User: What surface does this antibody Fv cover on MJ0905, an uncharacterized protein from Methanocaldococcus jannaschii?

Target: MSLAFIDPMIIRSLNKSKLRKKILYLLYKMYPHGIYLSEISRRVRSDPSNVLGCLKGMNGRYNGHFSLIELGLVECVERGGVKIYKLTDYGKKIVEVLKDQDSDFIESLRW

Starting Fv: VH: QVQLVQSGAEVKKPGASVKVSCKASGYNFTNDGPNWMRQAPGQGLEWMGWIFADFGDTTYADKFQGRVTFTLDTSISTAYMELSRLRSDDTAVYYCARYDLESNPTPGLAIWGQGTLVTVSS VL: DVVMTQSPLSLPVTLGQPASISCRSSQSLVDIEGQNHLHWYLQKPGQSPQLLIYEASNRASGVPDRFSGSGSGTDFTLKISRVEAEDVGVYYCMQGLGSLYTFGQGTKLEIK

Backbone model:
Amino acid sequence: MSLAFIDPMIIRSLNKSKLRKKILYLLYKMYPHGIYLSEISRRVRSDPSNVLGCLKGMNGRYNGHFSLIELGLVECVERGGVKIYKLTDYGKKIVEVLKDQDSDFIESLRW
Amino acid sequence: QVQLVQSGAEVKKPGASVKVSCKASGYNFTNDGPNWMRQAPGQGLEWMGWIFADFGDTTYADKFQGRVTFTLDTSISTAYMELSRLRSDDTAVYYCARYDLESNPTPGLAIWGQGTLVTVSS
Amino acid sequence: DVVMTQSPLSLPVTLGQPASISCRSSQSLVDIEGQNHLHWYLQKPGQSPQLLIYEASNRASGVPDRFSGSGSGTDFTLKISRVEAEDVGVYYCMQGLGSLYTFGQGTKLEIK
Repeated sequence: MSLAFIDPMIIRSLNKSKLRKKILYLLYKMYPHGIYLSEISRRVRSDPSNVLGCLKGMNGRYNGHFSLIELGLVECVERGGVKIYKLTDYGKKIVEVLKDQDSDFIESLRW
Repeated sequence: QVQLVQSGAEVKKPGASVKVSCKASGYNFTNDGPNWMRQAPGQGLEWMGWIFADFGDTTYADKFQGRVTFTLDTSISTAYMELSRLRSDDTAVYYCARYDLESNPTPGLAIWGQGTLVTVSS
Repeated sequence: DVVMTQSPLSLPVTLGQPASISCRSSQSLVDIEGQNHLHWYLQKPGQSPQLLIYEASNRASGVPDRFSGSGSGTDFTLKISRVEAEDVGVYYCMQGLGSLYTFGQGTKLEIK
């Protein structure tokens, strides 16, 4: 798959914030495993509320920007009373294209 | 089942360095390394820090800044903790530990290595 | 840094009697999803620490139901309904919410 075939809504959402890109890359490196919200927050050095906003959003279509879950890139799995966020197979494919073909994506991961 | 197996006990002189290994089995370390703790004889547990290799994102507790280095070799599923300029009060058991993401997902430090005694004496 | 304070630091208990250990944090440990990032560990003599309770109140796999955890925010309690000889050791609370993890000082449980 090439960069030209990625849904423009995904590109617009990711260009909204570096935090969304960092979360995606973290989940890519953890794939096929998920990780807890507090541990995501630690690793991307952002408040849990900002991270949760990127993951779940404000619900629905708001200014054409969907959350990572709404875009189908991330899923939330609930086991034993805890929530785990993980990259979907589709999300993995998207990140592989972005890291190989979008120089802005990789540059955004560097602080 | 994920297990963490640490290297054996060491005796060091003040001023030397020590490198403790922590090998995972039943799971390959991705870039998410373990947490490191230590426990001086008769004392409580003390968190030393943690590593996530790909972000260059290693967090050291302030007490150990400048003396400790964490590394991760994913090819052999092994993490390392190196502590330099050893003092007698660095005598402790050193532990690696992590959360469980497998069949019993459990936050907190669910999986612990057996510990490595490091003795620093002149 | 989040400071974790345990009470008591030494706890002699008669076999078969209940025990209670308190843990207090300098900051709230509840996350935006409502989970309390407070964990309890037991270190039996000569052993590595083992997880007893995660997220304030959930027993880890294999932990007997005589152990229970409660509390929210800044004040947490570990209870043992009937102390057995195998419960001897040092109990630690730990906060896992911030970028730094911190342990309480430990509570040494002994049979008197």

Expert: It covers a largely helical surface rich in lysine and arginine, plus neighboring loops and strands. VH meets target Tyr36, Arg42, Arg43 and Arg45, while VL reaches target Leu37, Leu52 and Tyr85. Numbering runs sequentially along each chain, not by an antibody scheme. All structures and outcomes here are computed, not measured.

User: Taking the start as the baseline, how does VL E55M stack up on binding?

Expert: Roughly level in the prediction, so the baseline stays. In CDR-L2, glutamate only grazes target Val82, whereas methionine rests against both Val82 and Tyr36. Losses elsewhere, including the salt bridge from VL Glu33 to target Lys83, may cancel that added hydrophobic contact.

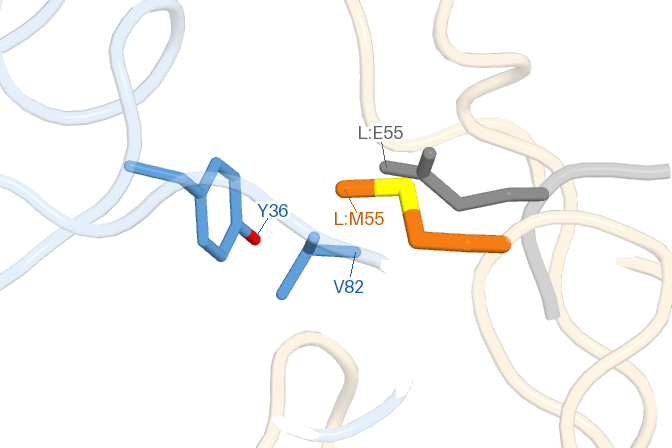
VL E55M beside target Tyr36 and Val82, with the old side chain gray, the new one orange and target residues blue. These views use one predicted model apiece and draw its polar contacts as dashes; the description keeps to bonds found in a majority of the models.

User: Could VH P105G + VL I32V give a tighter hold?

Expert: Yes, a tighter hold is predicted, and this becomes the baseline. In CDR-H3, glycine gives up proline's contact with target Arg79 and just brushes Tyr36 and Ile84. In CDR-L1, the smaller valine keeps target Ser49 and Leu52 and adds Pro48. A more flexible loop or a snugger fit could be responsible, but neither mutation is tested alone.

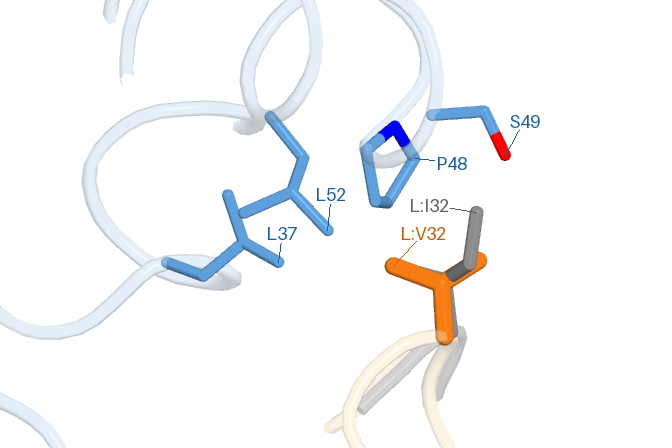
VL I32V with target Leu37, Pro48, Ser49 and Leu52.

User: Does VL E33W improve binding over the baseline?

Expert: No, predicted binding declines sharply, and the mutation is dropped. The CDR-L1 glutamate lies against target Leu37, Leu52 and Lys83, hydrogen-bonds to Tyr85 and forms a salt bridge with Lys56. With tryptophan, the Fv cannot be placed reliably. A bulky, neutral ring plausibly suits neither the space nor the nearby lysines.

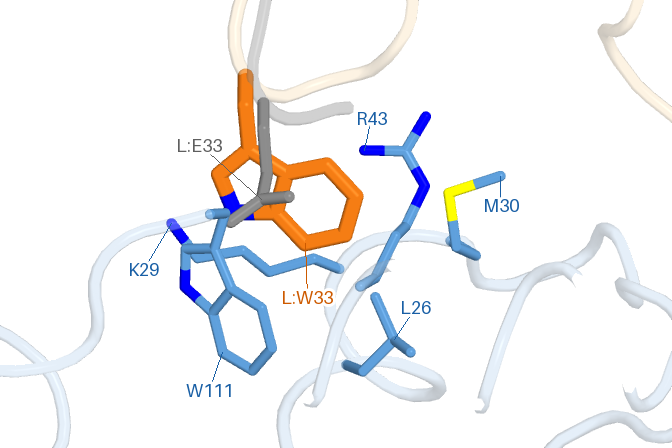
VL E33W, with the old binder overlaid on the new pose and target Leu26, Lys29, Met30, Arg43 and Trp111 drawn.

User: Does VH N104L reduce affinity?

Expert: No, modelled affinity seems steady, and the baseline is unchanged. The CDR-H3 asparagine already touches target Arg79. Leucine keeps that contact, reaches Val77 and adds a backbone hydrogen bond to Arg79. The contacts do not explain why these additions bring no benefit.

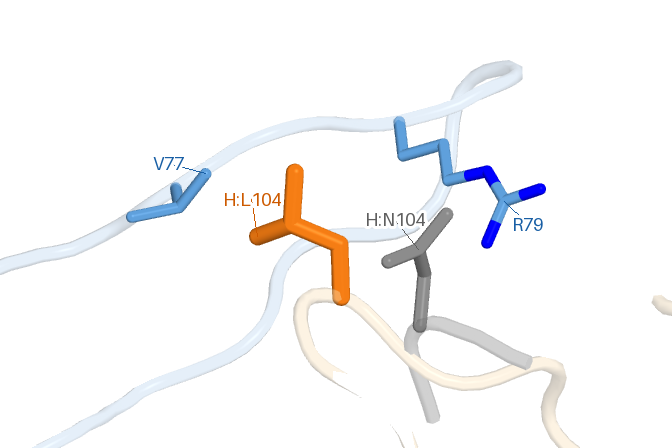
VH N104L near target Val77 and Arg79.

User: Is VH D57N + VH Y99E + VL H37K going to bind worse?

Expert: No, it is expected to bind about equally, so the baseline stands. VH Asn57 trades a salt bridge with target Arg45 for hydrogen bonds to that residue and the backbone of Arg42 and Arg43. VH Glu99 replaces a loosely engaged tyrosine and pairs with target Arg42, but sits near the like-charged Glu39. VL Lys37 hydrogen-bonds to target Ser38, losing histidine's packing against Tyr36 and Ser38. Gains and costs may balance.

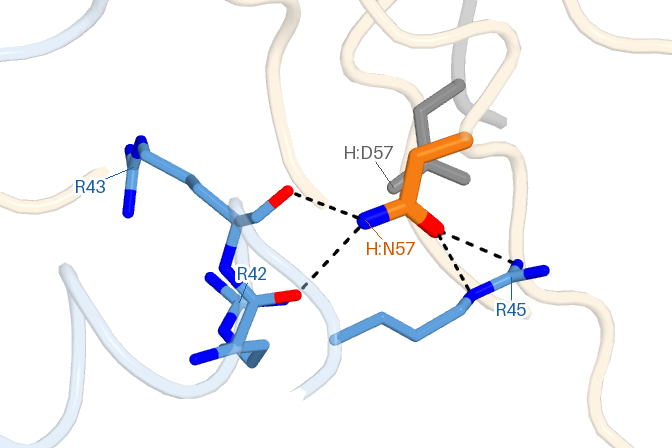
VH D57N with target Arg42, Arg43 and Arg45.

User: Is VL V32W + VL E33S worth synthesizing for tighter binding?

Expert: No, it is predicted to bind far worse and is set aside. In the baseline, valine fits against target Pro48, Ser49 and Leu52, and glutamate bonds to Lys56 and Tyr85. The new design has no dependable binding geometry. Tryptophan may crowd the site, and serine may be too short to replace glutamate, but their effects cannot be separated.

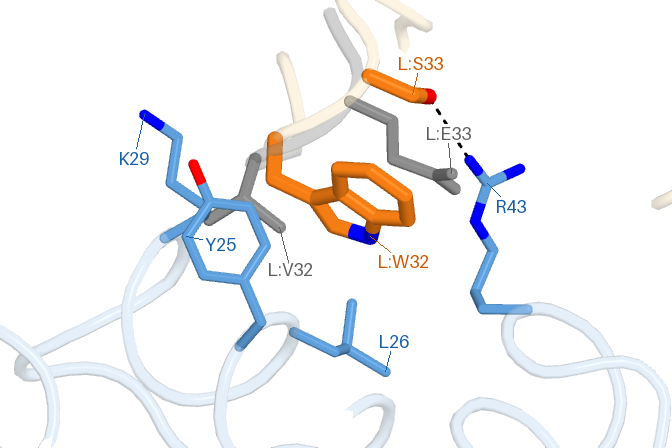
VL V32W + VL E33S, with the old binder overlaid on the new pose and target Tyr25, Leu26, Lys29 and Arg43 drawn.

User: How does VH N31I + VL H37K compare with the baseline?

Expert: It falls behind in predicted binding and is not kept. In CDR-H1, isoleucine touches target Lys29 and Met30 but loses asparagine's hydrogen bond to the Lys29 backbone. VL Lys37 scarcely reaches target Ser38, where histidine lies against both Ser38 and Tyr36. Either loss could matter.

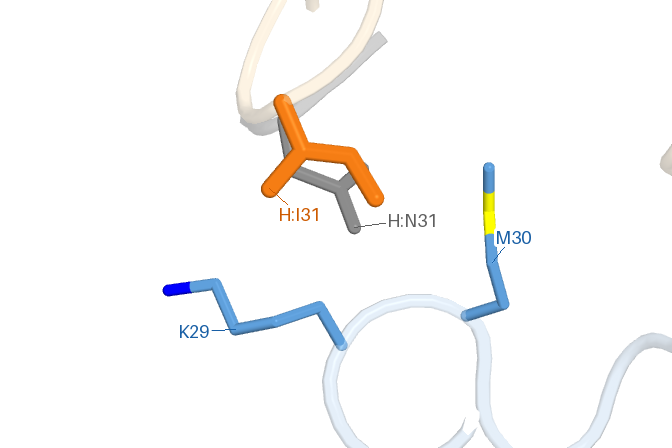
VH N31I beside target Lys29 and Met30.

User: Could VH E102I strengthen the hold on the target?

Expert: Yes, the computed hold is tighter, making this the baseline. The CDR-H3 glutamate hydrogen-bonds to target His33, whereas isoleucine packs against it. VH Asp32 also regains contact with target Met30. Covering the histidine ring with a nonpolar side chain may be worth more than a hydrogen bond that competes with water.

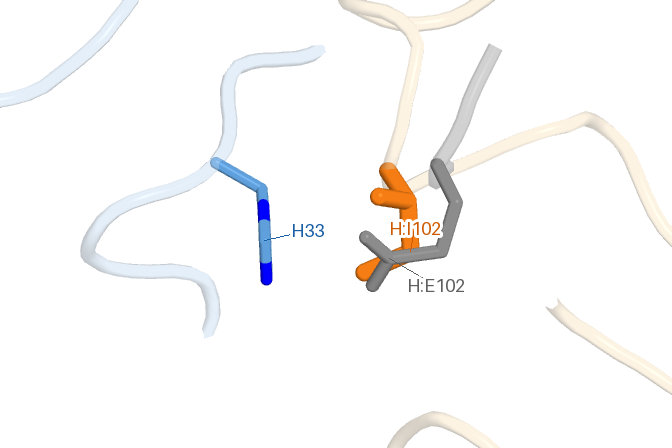
VH E102I next to target His33.

User: Is binding improved with VH F52Y + VH D57N + VH Y99E?

Expert: Yes, predicted binding improves, and all three join the baseline. VH Tyr52 keeps phenylalanine's contacts with target Leu26 and Arg43. VH Asn57 again swaps its salt bridge for hydrogen bonds to target Arg45 and the Arg42 and Arg43 backbone. VH Glu99 gives up packing against target Ile35 and Tyr36 for a salt bridge with Arg42, despite nearby Glu39.

The last two mutations come out level when combined with VL H37K, so that lysine may mask a benefit. However, VH F52Y and the changed baseline could also account for the difference.

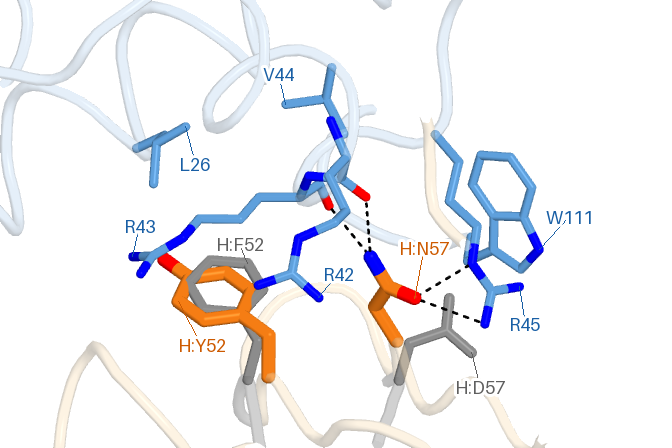
VH D57N + VH F52Y among target Leu26, Arg42, Arg43, Val44, Arg45 and Trp111.

User: Does VH N104R lower affinity?

Expert: No, predicted affinity seems to rise slightly, so it is carried forward. Asparagine now only skims target Arg79, and arginine skims Arg79 and Ile84, while VH Tyr52 and Leu101 lose some packing. These contacts offer no clear reason for the small gain.

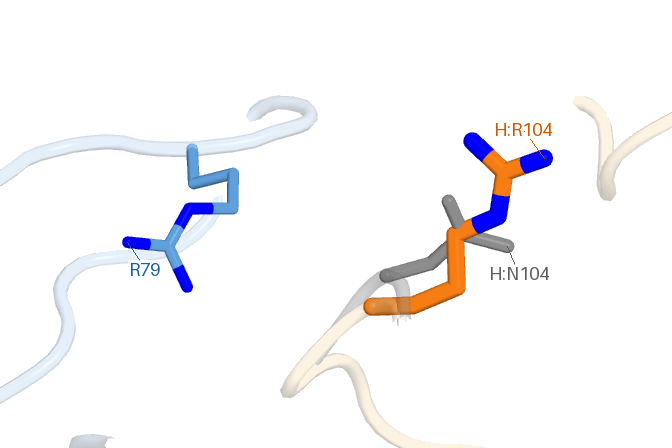
VH N104R near target Arg79.

User: Will VH W50E + VH Y52D + VH I102N bind worse?

Expert: Yes, far worse by prediction, so the baseline holds. There, VH Trp50 lies against target Arg42 and Arg43, VH Tyr52 against Arg43, and VH Ile102 against His33. No trustworthy pose emerges after the mutations. Acids might seem natural partners for arginines, but these arginines may need broad aromatic surfaces to lean on. No single mutation can be blamed.

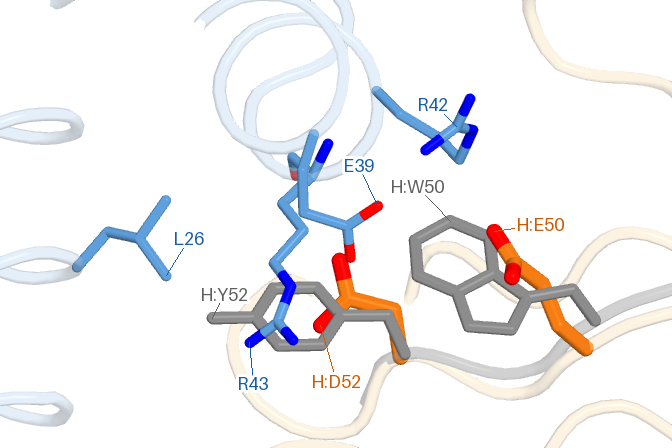
VH W50E + VH Y52D, with the old binder overlaid on the new pose and target Leu26, Glu39, Arg42 and Arg43 drawn.

User: If I want tighter binding, is VH N57Y worth making?

Expert: No, it is expected to bind worse, so asparagine stays. Tyrosine spreads over target Arg43, Val44, Arg45 and Trp111 but forfeits the hydrogen bonds to the Arg42 and Arg43 backbone. The salt bridge from VH Glu99 to target Arg42 also disappears. A compact polar group appears more useful here than a large ring.

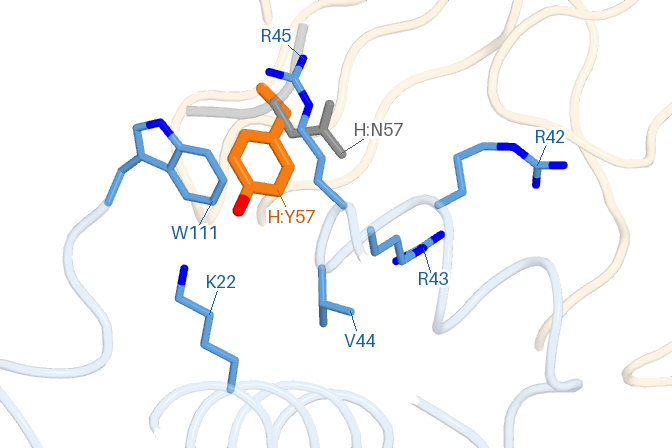
VH N57Y with target Lys22, Arg42, Arg43, Val44, Arg45 and Trp111.

User: Where does VH I102N + VH P107H + VL S99Q stand against the baseline?

Expert: Behind it in modelled binding, and none is kept. VH Asn102 still touches target His33, though with a more polar side chain. VH His107 keeps target Tyr36 and hydrogen-bonds to Glu39, but loses proline's contact with Val82. VL Gln99 hydrogen-bonds with target Arg42, which serine hardly reaches, while VH Glu99 loses its salt bridge there. The new hydrogen bonds may not repay those losses.

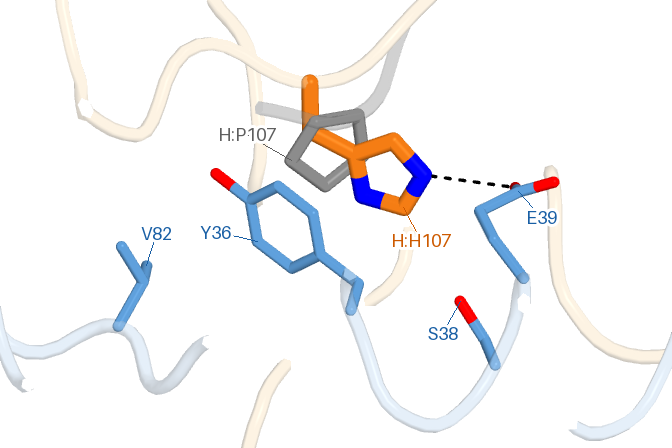
VH P107H among target Tyr36, Ser38, Glu39 and Val82.

User: Could VH L101F + VL D31N tighten the hold?

Expert: No, the predicted hold stays similar, and the baseline remains. VH Phe101 extends leucine's contact with target Tyr36 to Met30, Ile35, Glu39 and Arg43. VL position 31 makes no lasting contact either way. Meanwhile, VH Phe55 loses target Tyr25 and Leu109, and VL Val32 loses target Ser49, so packing may simply be redistributed.

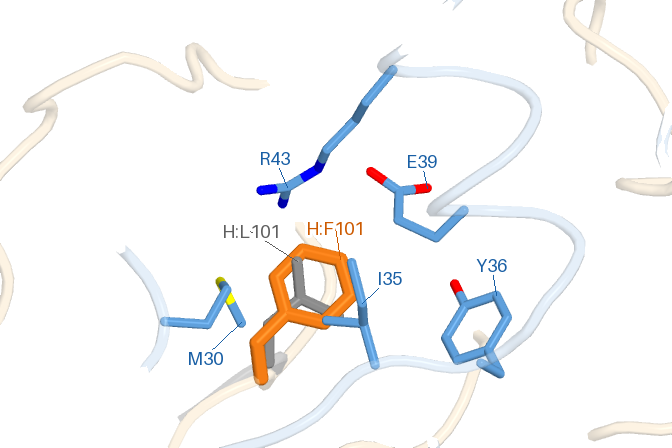
VH L101F with target Met30, Ile35, Tyr36, Glu39 and Arg43.

User: Which design comes out best overall?

Expert: The one carrying VH F52Y + D57N + Y99E + E102I + N104R + P105G and VL I32V. Its predicted binding is far better than the start's, with moderate confidence in the interface.

Its sequence: VH: QVQLVQSGAEVKKPGASVKVSCKASGYNFTNDGPNWMRQAPGQGLEWMGWIYADFGNTTYADKFQGRVTFTLDTSISTAYMELSRLRSDDTAVYYCAREDLISRGTPGLAIWGQGTLVTVSS VL: DVVMTQSPLSLPVTLGQPASISCRSSQSLVDVEGQNHLHWYLQKPGQSPQLLIYEASNRASGVPDRFSGSGSGTDFTLKISRVEAEDVGVYYCMQGLGSLYTFGQGTKLEIK

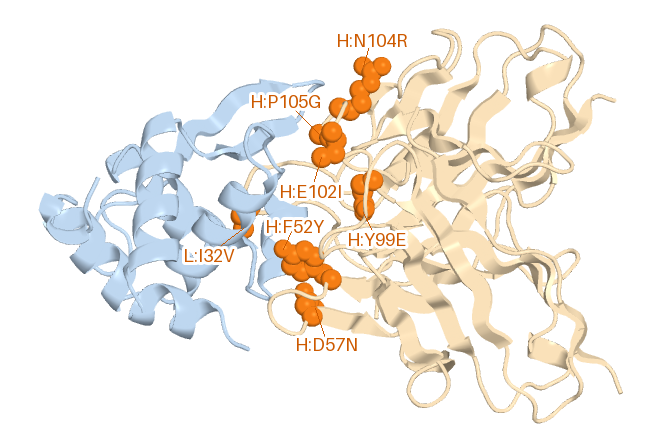
The whole final complex, with the target pale blue, the binder pale orange and side chains that differ from the start as orange spheres.

User: What does this target want from a binder?

Expert: The predictions favor a mix of rings and acids around target Arg42 and Arg43: VH Trp50, VH Tyr52 and VL Tyr101 for packing, and VH Asp32 and Glu99 for salt bridges. A compact, polar VH Asn57 reaches the backbone there. Nearby, VH Asp54 pairs with target Lys29, and aromatic VH Phe55 covers target Tyr25, Val44 and Trp111.

They also favor nonpolar VH Leu101, Ile102 and Pro107 over target His33, Tyr36 and Val82, a modest hydrophobic side chain at VL 32, and glutamate at VL 33 to reach target Tyr85.

They disfavor tryptophan at VL 33 and tyrosine at VH 57. Combined mutations also caution against bulk at VL 32 and acids at VH 50 and 52. Extra contacts alone do not ensure better predicted binding, especially when they displace existing ones.